A glutamate on a helix of the uncharacterized protein RP549, from Rickettsia prowazekii, marks the site considered here, with aromatic, aliphatic and charged side chains making up much of the surrounding surface. The binder is a nanobody of 125 residues. Every structure and outcome described is computed rather than measured.

The target sequence is: MKEKNILFFFSFLINYLDNLSKNFCFRDYISFELNLLAETGYKLDLTKCCVSHVTTDLTYVSPKSARALSYKVGKPYRDKLLILPKFLLAKDSEITLEEKKQALTLTNYFFNRYLFHNNRQVKAREEFIEYITNI

The starting nanobody is: EVQLVESGGRLVRTGGSLRLSCAASGYTFSVQPMGWFRQAPGKEREVVAAISMTGSSTWYADSVKGRFTISRDNAKNTVYLQMNSLKPEDTAVYYCARGWLEVHGFGDLENYVYWGQGTQVTVSS

Predicted complex (target, then binder):
């Protein structure tokens, strides 16, 4: 995504964060961030393991390829991989605090690499992430 | 809580046009992909059109391509379906639906998490 388009999507993100309602839903927020990445051309592929092509036991995301990996394929390299939180694979699952942190780690990595080009983050997002990870 | 209310369905003649609206209540609605589904009597629900959260991408079933246009107005929390060149086989209840993740694709019913009550469209000969 060219830098001008990234500035447009910064304003979209800031507007969303400024207008969060009292009925905050973490699943909706993470969906928003993943959908924003997809609309700016940086779509993660979470549908199958990029090595074995299985569709089950998807456990990791490669930071290099933005593609999912199964447990079996990714386990030997887990220290170099991002975690794929299970709730992203099941639309009705409950979300643990650890899964919230895993999801934010995942989206933060790709925002910093692709959308926050100079390793900047929106200040409002940084404060929001700090709040939800300390509760 | 998000509520989806479809409107604009009515009886029209073959070859006619009709515009459906879907009003959403809920502040976060504008940050979700949306779709239109239809269900004819005795048939299963099918996705006919979908639109990304910003409106930058759309998807259409082959049966409606070139005739139907989905659009959205995020300031009004509203999604529209413009239906042109209507045929009797377009007769159905039309539902507005809220999507989940764009990475799972637009054409699969399993990628939608909530739908409204529907509005009846009837196309006469």
């Amino acid at each position: 995504m060219k830098e001008k388009n990234i500035l447009f999507f910064f304003s979209f993100l800031i507007n969303y964060l400024d207008n969060l309602s009292k009925n905050f839903c973490f699943r909706d927020y993470i969906s928003f961030e993943l959908n924003l990445l997809a609309e700016t051309g940086y779509k993660l592929d979470l549908t199958k393991c990029c090595v074995s092509h299985v569709t089950t036991d998807l456990t990791y995301v490669s930071p290099k390829s933005a593609r999912a990996l199964s447990y079996k394929v990714g386990k030997p390299y887990r220290d170099k991989l991002l975690i794929l939180p299970k709730f992203l694979l099941a639309k009705d699952s409950e979300i643990t605090l650890e899964e919230k942190k895993q999801a934010l780690t995942l989206t933060n990595y790709f925002f910093n690499r692709y959308l926050f080009h100079n390793n900047r983050q929106v200040k409002a997002r940084e404060e929001f992430i700090e709040y939800i990870t300390n509760i | 809580e998000v509520q989806l209310v479809e409107s604009g369905g009515r009886l029209v003649r073959t070859g006619g046009s009709l515009r459906l609206s879907c009003a959403a209540s809920g502040y976060t609605f504008s940050v979700q992909p949306m779709g239109w589904f239809r269900q004819a009597p005795g048939k299963e629900r099918e996705v006919v059109a979908a639109i990304s959260m910003t409106g930058s991408s759309t998807w259409y079933a082959d049966s409606v391509k070139g005739r139907f246009t989905i659009s959205r107005d995020n300031a009004k929390n509203t999604v529209y379906l413009q239906m042109n060149s209507l045929k009797p086989e377009d007769t159905a209840v039309y539902y507005c639906a809220r999507g989940w993740l764009e990475v799972h694709g637009f054409g699969d019913l399993e990628n939608y998490v909530y739908w409204g009550q529907g509005t009846q469209v009837t196309v006469s000969s």

Numbering is sequential along each chain and follows no antibody scheme. At the start, the target's glutamate, Glu39, hydrogen-bonds with CDR2, while CDR1 reaches target Asn19 and Phe32, and CDR3 spans target Asp28, Asn35 and Lys91. Each variant changes the binder and is compared with the parent, the best design up to that point.

Lysine in place of Arg98 is expected to leave binding about as it is. Either side chain at this CDR3 position forms a salt bridge with target Asp28, which suggests that a positive charge serves whichever group carries it. The parent keeps arginine.

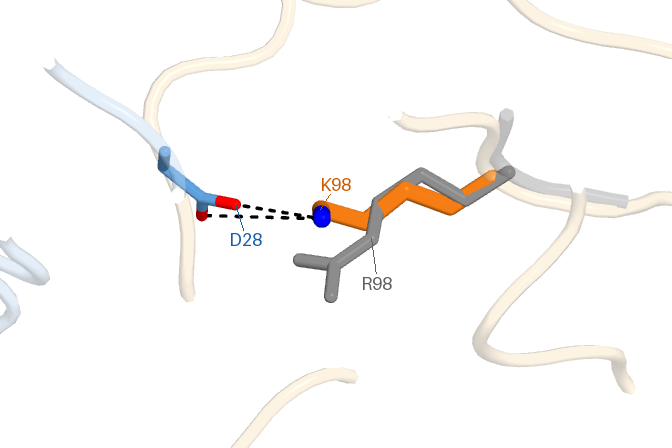
Lysine (orange) in place of Arg98 (gray), with target Asp28 (blue). In every panel, a dashed line is a polar contact in that particular model; the discussion ignores those that don't recur across predictions.

Aspartate in place of Glu102 leaves the binder's predicted hold on the target looser. In CDR3, the glutamate lies against target Asn35 and Glu39, and its backbone hydrogen-bonds to Asn35. The shorter aspartate gives these up for a salt bridge and backbone bond with target Lys43, apparently a poor trade despite the better charge match. Glutamate stays.

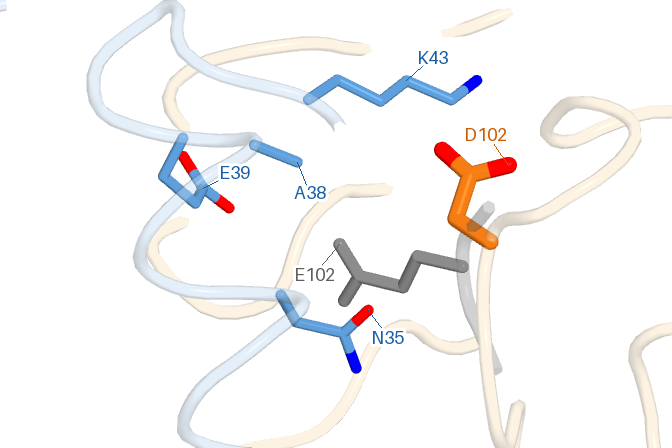
Aspartate in place of Glu102, with target Asn35, Ala38, Glu39 and Lys43.

The variant with tryptophan in place of Asn111 is predicted to bind more tightly than the parent. The asparagine, in CDR3, has no lasting contact, whereas the indole rests on the target loop of Leu89, Ala90 and Lys91. The added nonpolar contact plausibly outweighs the salt bridge lost between binder Glu110 and Lys91. This variant becomes the parent.

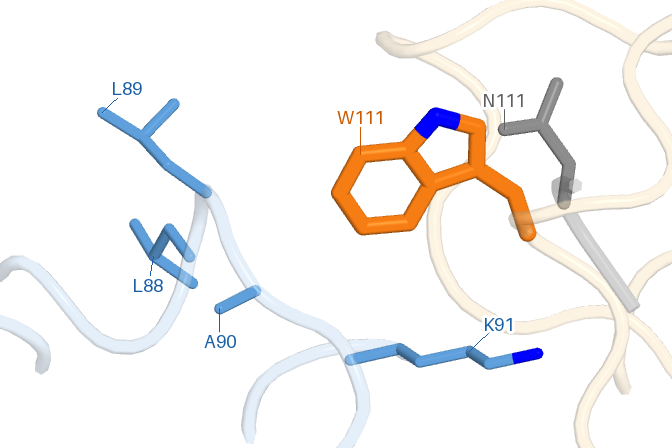
Tryptophan in place of Asn111, with target Leu88, Leu89, Ala90 and Lys91.

Histidine in place of Gln32 in CDR1, with aspartate in place of Trp100 in CDR3, greatly weakens modelled binding. Histidine still bonds to target Asp28 but loses target Ser31. Aspartate pairs with target Arg27, yet lacks the indole's packing on target Arg27, Ser31, Phe87, Leu88 and Lys91. That loss is a likely cause, although the changes are not separated, and neither is kept.

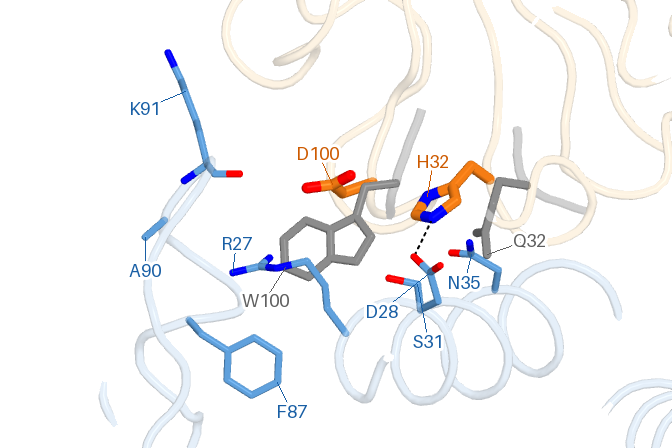
Aspartate in place of Trp100 and histidine in place of Gln32, with target Arg27, Asp28, Ser31, Phe87 and Lys91.

Methionine in place of Ser30: essentially no change in predicted binding. The serine in CDR1 has no steady partner, while methionine reaches target Asp28. A nonpolar chain probably gains little against a carboxylate, and the parent stands.

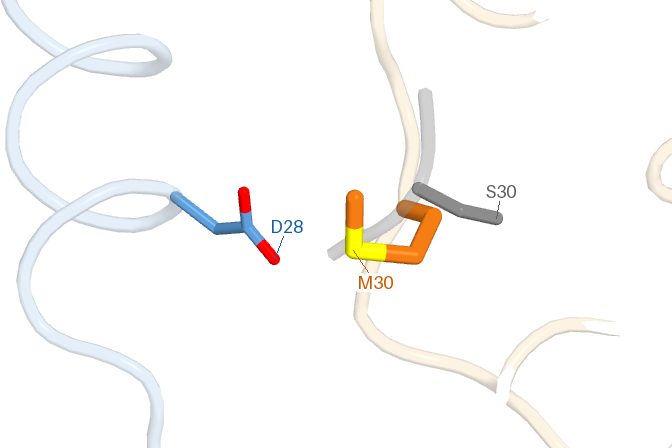
Methionine in place of Ser30, with target Asp28.

With threonine in place of Val31, the binder is computed to bind less tightly. Threonine settles on target Phe12 and Phe32, where this parent's valine makes no consistent contact. However, its CDR1 neighbour Phe29 leaves target Phe12, Tyr16 and Tyr29, and that aromatic packing may be worth more. Valine is retained.

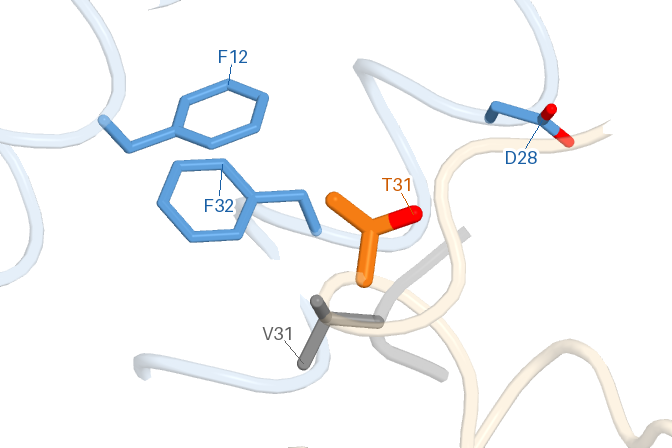
Threonine in place of Val31, with target Phe12, Asp28 and Phe32.

Methionine in place of Ser30, together with threonine in place of Val31, is expected to leave binding much the same. Methionine meets target Phe8, and threonine adds a backbone bond to target Asn35 to its aromatic contacts, while binder Phe29 again loses its partners. Methionine seems to offset the cost of threonine alone, but the pair is not adopted.

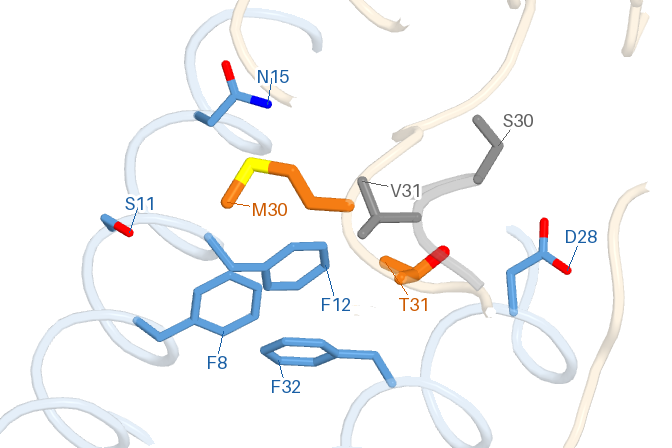
Threonine in place of Val31 and methionine in place of Ser30, with target Phe8, Phe12, Asp28 and Phe32.

Phenylalanine in place of Trp100 loosens the predicted hold on the target. The smaller ring preserves much of the packing, but misses target Phe87 and has no NH to donate to the backbone of target Arg27. Both the size and the polarity of the indole appear useful, and tryptophan stays.

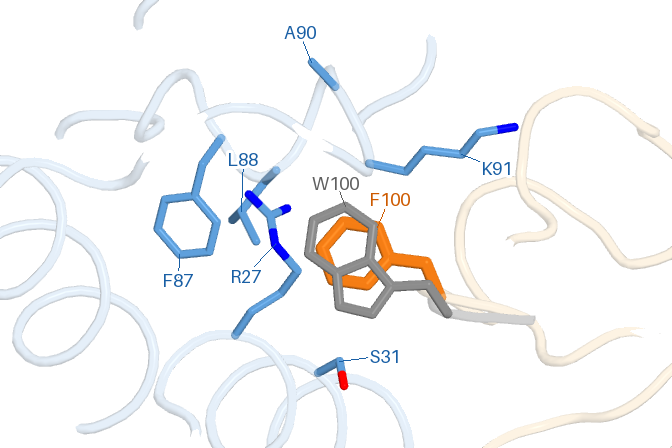
Phenylalanine in place of Trp100, with target Arg27, Ser31, Phe87, Leu88 and Lys91.

The variant with lysine in place of Gln32 and isoleucine in place of Leu101 is predicted to bind far more weakly. Lysine exchanges a bond to the backbone of target Asp28 for a salt bridge, and isoleucine touches target Ser31, Leu34 and Leu88 as leucine does. Binder Trp100, however, loses its hydrogen bonds and its contact with Leu88. Either change could be unsettling it, and both are dropped.

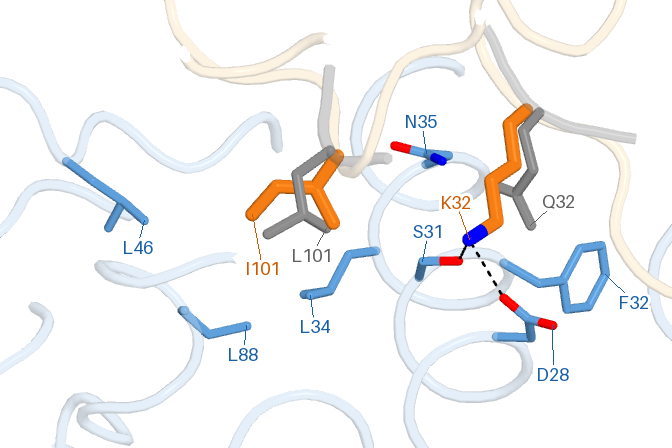
Isoleucine in place of Leu101 and lysine in place of Gln32, with target Asp28, Ser31, Leu34 and Leu88.

Asparagine in place of Thr28 in CDR1, with tyrosine in place of Leu101 in CDR3, sharply weakens computed binding. Threonine only grazes target Asn15 and Asn19, whereas asparagine lies on target Phe12. Tyrosine keeps target Leu34 and reaches Asn35, but loses Ser31 and Leu88. The ring may be too bulky for the leucine's space, though binder Phe29 also loses its aromatic contacts and the cause remains unresolved. The parent stands.

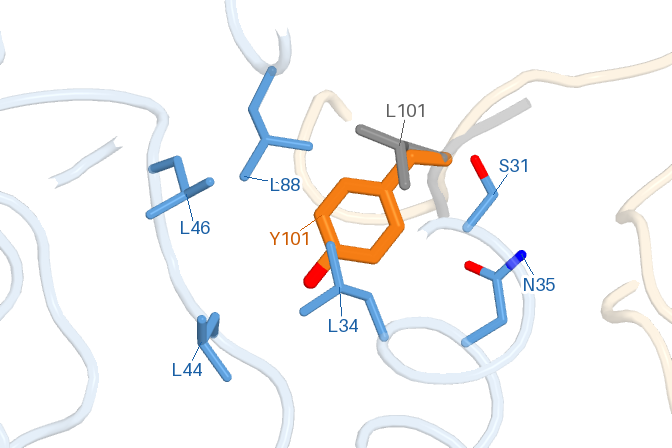
Tyrosine in place of Leu101, with target Ser31, Leu34, Asn35 and Leu88.

Histidine in place of Ser56: a worse binder by prediction. The CDR2 serine hydrogen-bonds to target Glu39, while histidine leans on target Phe8 instead. A small hydroxyl donor seems better suited to the carboxylate, so serine remains.

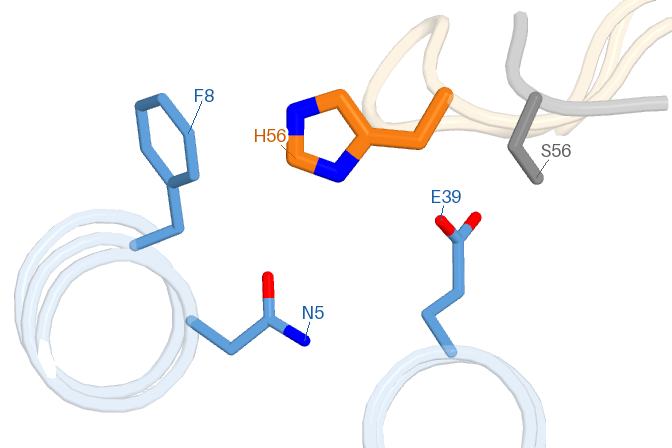
Histidine in place of Ser56, with target Asn5, Phe8 and Glu39.

With valine in place of Phe29 and aspartate in place of Trp111, the modelled binder holds the target about as tightly as before. Valine keeps target Phe12 and exchanges Tyr16 and Tyr29 for Asp28, while aspartate abandons the target loop that tryptophan covers. New contacts from binder Tyr27 and Val31 might compensate, but the contacts do not clearly explain the tie. The parent is unchanged.

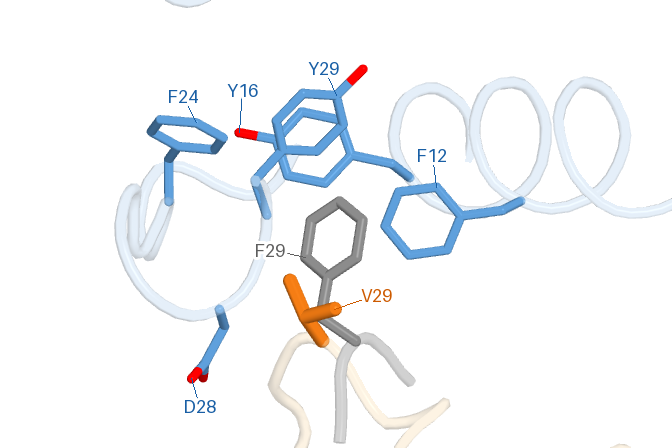
Valine in place of Phe29, with target Phe12, Tyr16, Asp28 and Tyr29.

Threonine in place of Val31, combined with aspartate in place of Val113, is expected to improve binding. Threonine again engages target Phe12, Phe32 and Asn35 as binder Phe29 withdraws. In CDR3, aspartate lies against target Lys91, which valine only brushes, bringing negative charge to a basic surface. Since threonine alone is unfavourable, the gain seems to need the aspartate. Both changes pass into the new parent.

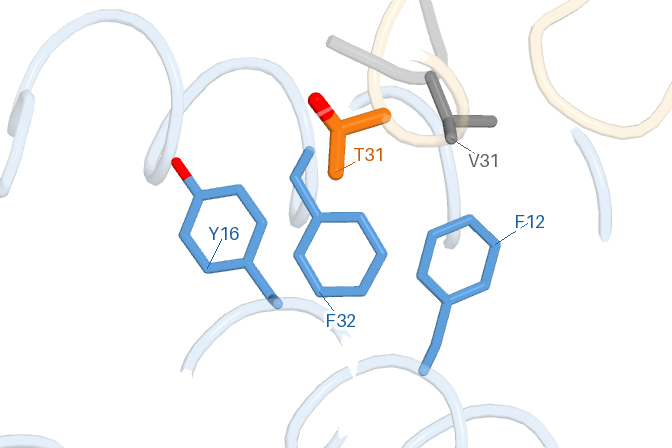
Threonine in place of Val31, with target Phe12, Tyr16 and Phe32.

Valine in place of Thr31 leaves the predicted hold far looser. Valine has the same partners, target Phe12, Phe32 and Asn35, so its own contacts do not explain the drop. Nearby, binder Gln32 loses its bond to the backbone of target Asp28, and binder Trp100 lifts off target Ser31. Threonine is kept, and its value appears to depend on having Asp113 in the binder.

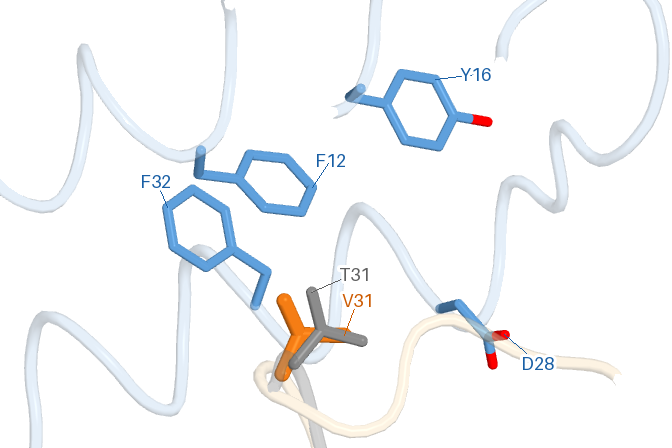
Valine in place of Thr31, with target Phe12, Tyr16, Asp28 and Phe32.

The variant with serine in place of Leu109 is computed to bind more tightly than the parent. Neither residue at this CDR3 position makes steady contact with the target, so the interface offers no explanation. An effect on the loop's shape or solvent exposure is possible. Serine is carried forward in the new parent.

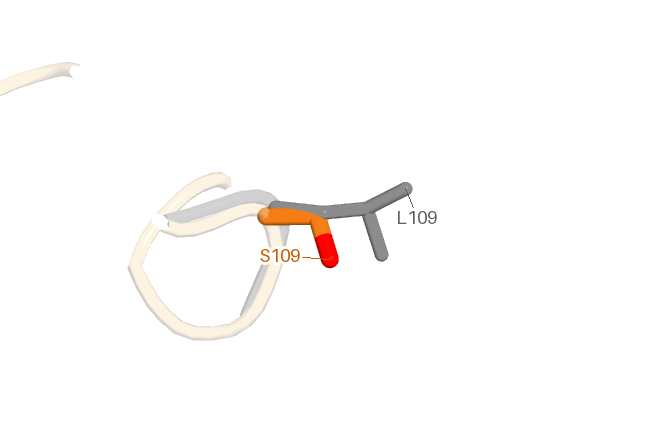
Serine in place of Leu109, with no target residue near enough to be drawn.

In CDR3, aspartate in place of Glu110 with phenylalanine in place of Trp111 greatly weakens predicted binding. Aspartate gains a backbone bond to target Lys91, which glutamate scarcely reaches. Phenylalanine only skims that lysine, whereas tryptophan covers both it and target Leu89. Reduced packing may contribute, but an earlier variant loses this tryptophan without net cost, so the ring cannot be blamed alone. Neither change is kept.

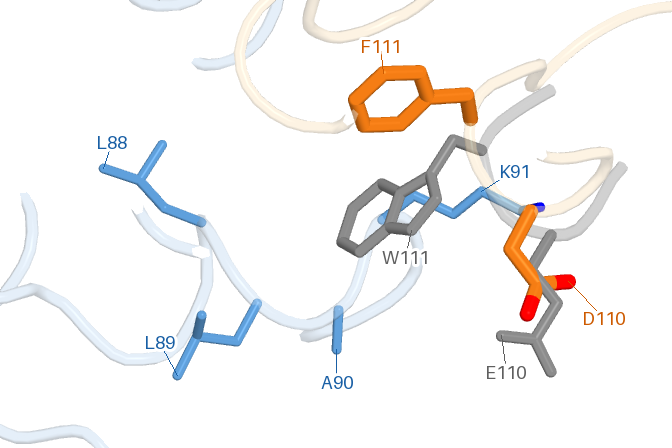
Phenylalanine in place of Trp111 and aspartate in place of Glu110, with target Leu88, Leu89, Ala90 and Lys91.

Tyrosine in place of Glu102: a weaker binder in the model. Tyrosine preserves the contacts with target Asn35 and Glu39, adds Ala38 and removes the like charge near Glu39, all of which looks favourable. The cost may lie elsewhere, since binder Thr31 loses its bond to Asn35 and binder Asp113 loses a salt bridge that it makes with target Arg27 in this parent. Glutamate remains.

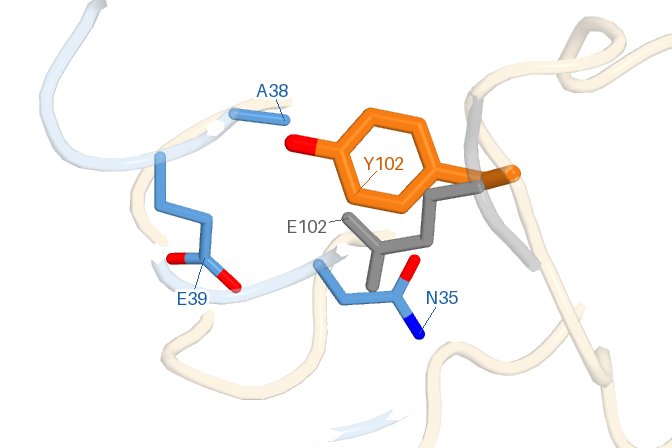
Tyrosine in place of Glu102, with target Asn35, Ala38 and Glu39.

With tyrosine in place of Ser52, the binder is predicted to bind less tightly. Serine sits against target Glu39, and the ring extends this contact to Ala38. Meanwhile binder Met53 loses target Phe32, and binder Thr28 and Thr31 each give up a contact, suggesting that bulk here in CDR2 displaces its neighbours. Serine stays.

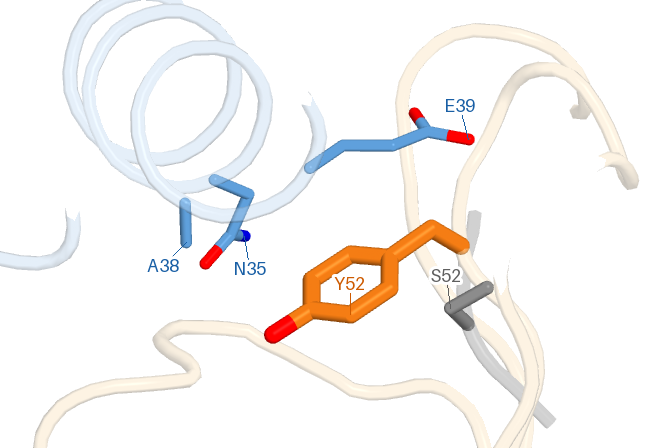
Tyrosine in place of Ser52, with target Asn35, Ala38 and Glu39.

Tyrosine in place of both Thr28 and Met53 is expected to weaken binding severely. At position 28 the ring adds target Tyr16 to Phe12, and at 53 it adds target Phe8 to Phe32, Asn35 and Leu36. Yet the backbone bond from position 53 to target Glu39 disappears, as does the packing of binder Thr54 and Glu102 on that glutamate. The rings may disturb this arrangement, although their effects cannot be told apart. Neither is adopted.

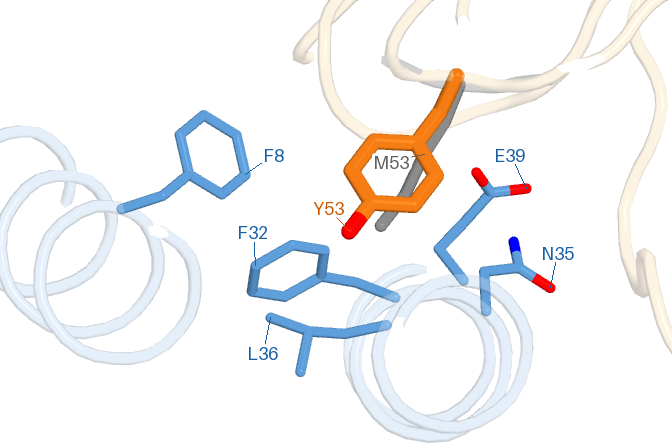
Tyrosine in place of Met53, with target Phe8, Phe32, Asn35, Leu36 and Glu39.

The best design of the series carries threonine in place of Val31, serine in place of Leu109, tryptophan in place of Asn111 and aspartate in place of Val113. It is predicted to bind far better than the start, and its interface is modelled with confidence.

Its sequence is: EVQLVESGGRLVRTGGSLRLSCAASGYTFSTQPMGWFRQAPGKEREVVAAISMTGSSTWYADSVKGRFTISRDNAKNTVYLQMNSLKPEDTAVYYCARGWLEVHGFGDSEWYDYWGQGTQVTVSS

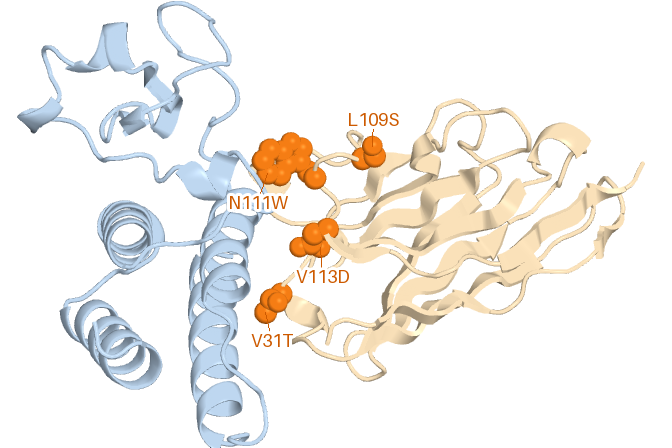
The whole final complex, with the target in pale blue, the binder in pale orange and the side chains that differ from the start as orange spheres.

For this target, the predictions favor a CDR3 that bridges the helix bearing target Ser31 and the stretch from Phe87 to Lys91. Binder Trp100 supplies a broad ring with a hydrogen-bond donor, Leu101 an aliphatic fit against target Leu34 and Leu88, and Glu102 a contact with target Asn35, faring better than aspartate or tyrosine. Tryptophan is preferred to asparagine at 111, either arginine or lysine at 98 answers target Asp28, and serine is preferred to leucine at 109, outside the interface.

In CDR1 they favor threonine at 31 against target Phe12 and Phe32, provided that aspartate occupies 113 near target Arg27 and Lys91, with Gln32 retained as a hydrogen-bonding neighbour. In CDR2 they favor small hydroxyl side chains around target Glu39, beside the flexible Met53. They argue against shrinking Trp100 or placing rings at 52, 56 and 102 and, less certainly because those changes come paired, at 53 and 101. A new salt bridge or extra packing is often a poor predicted bargain when it costs an established contact nearby.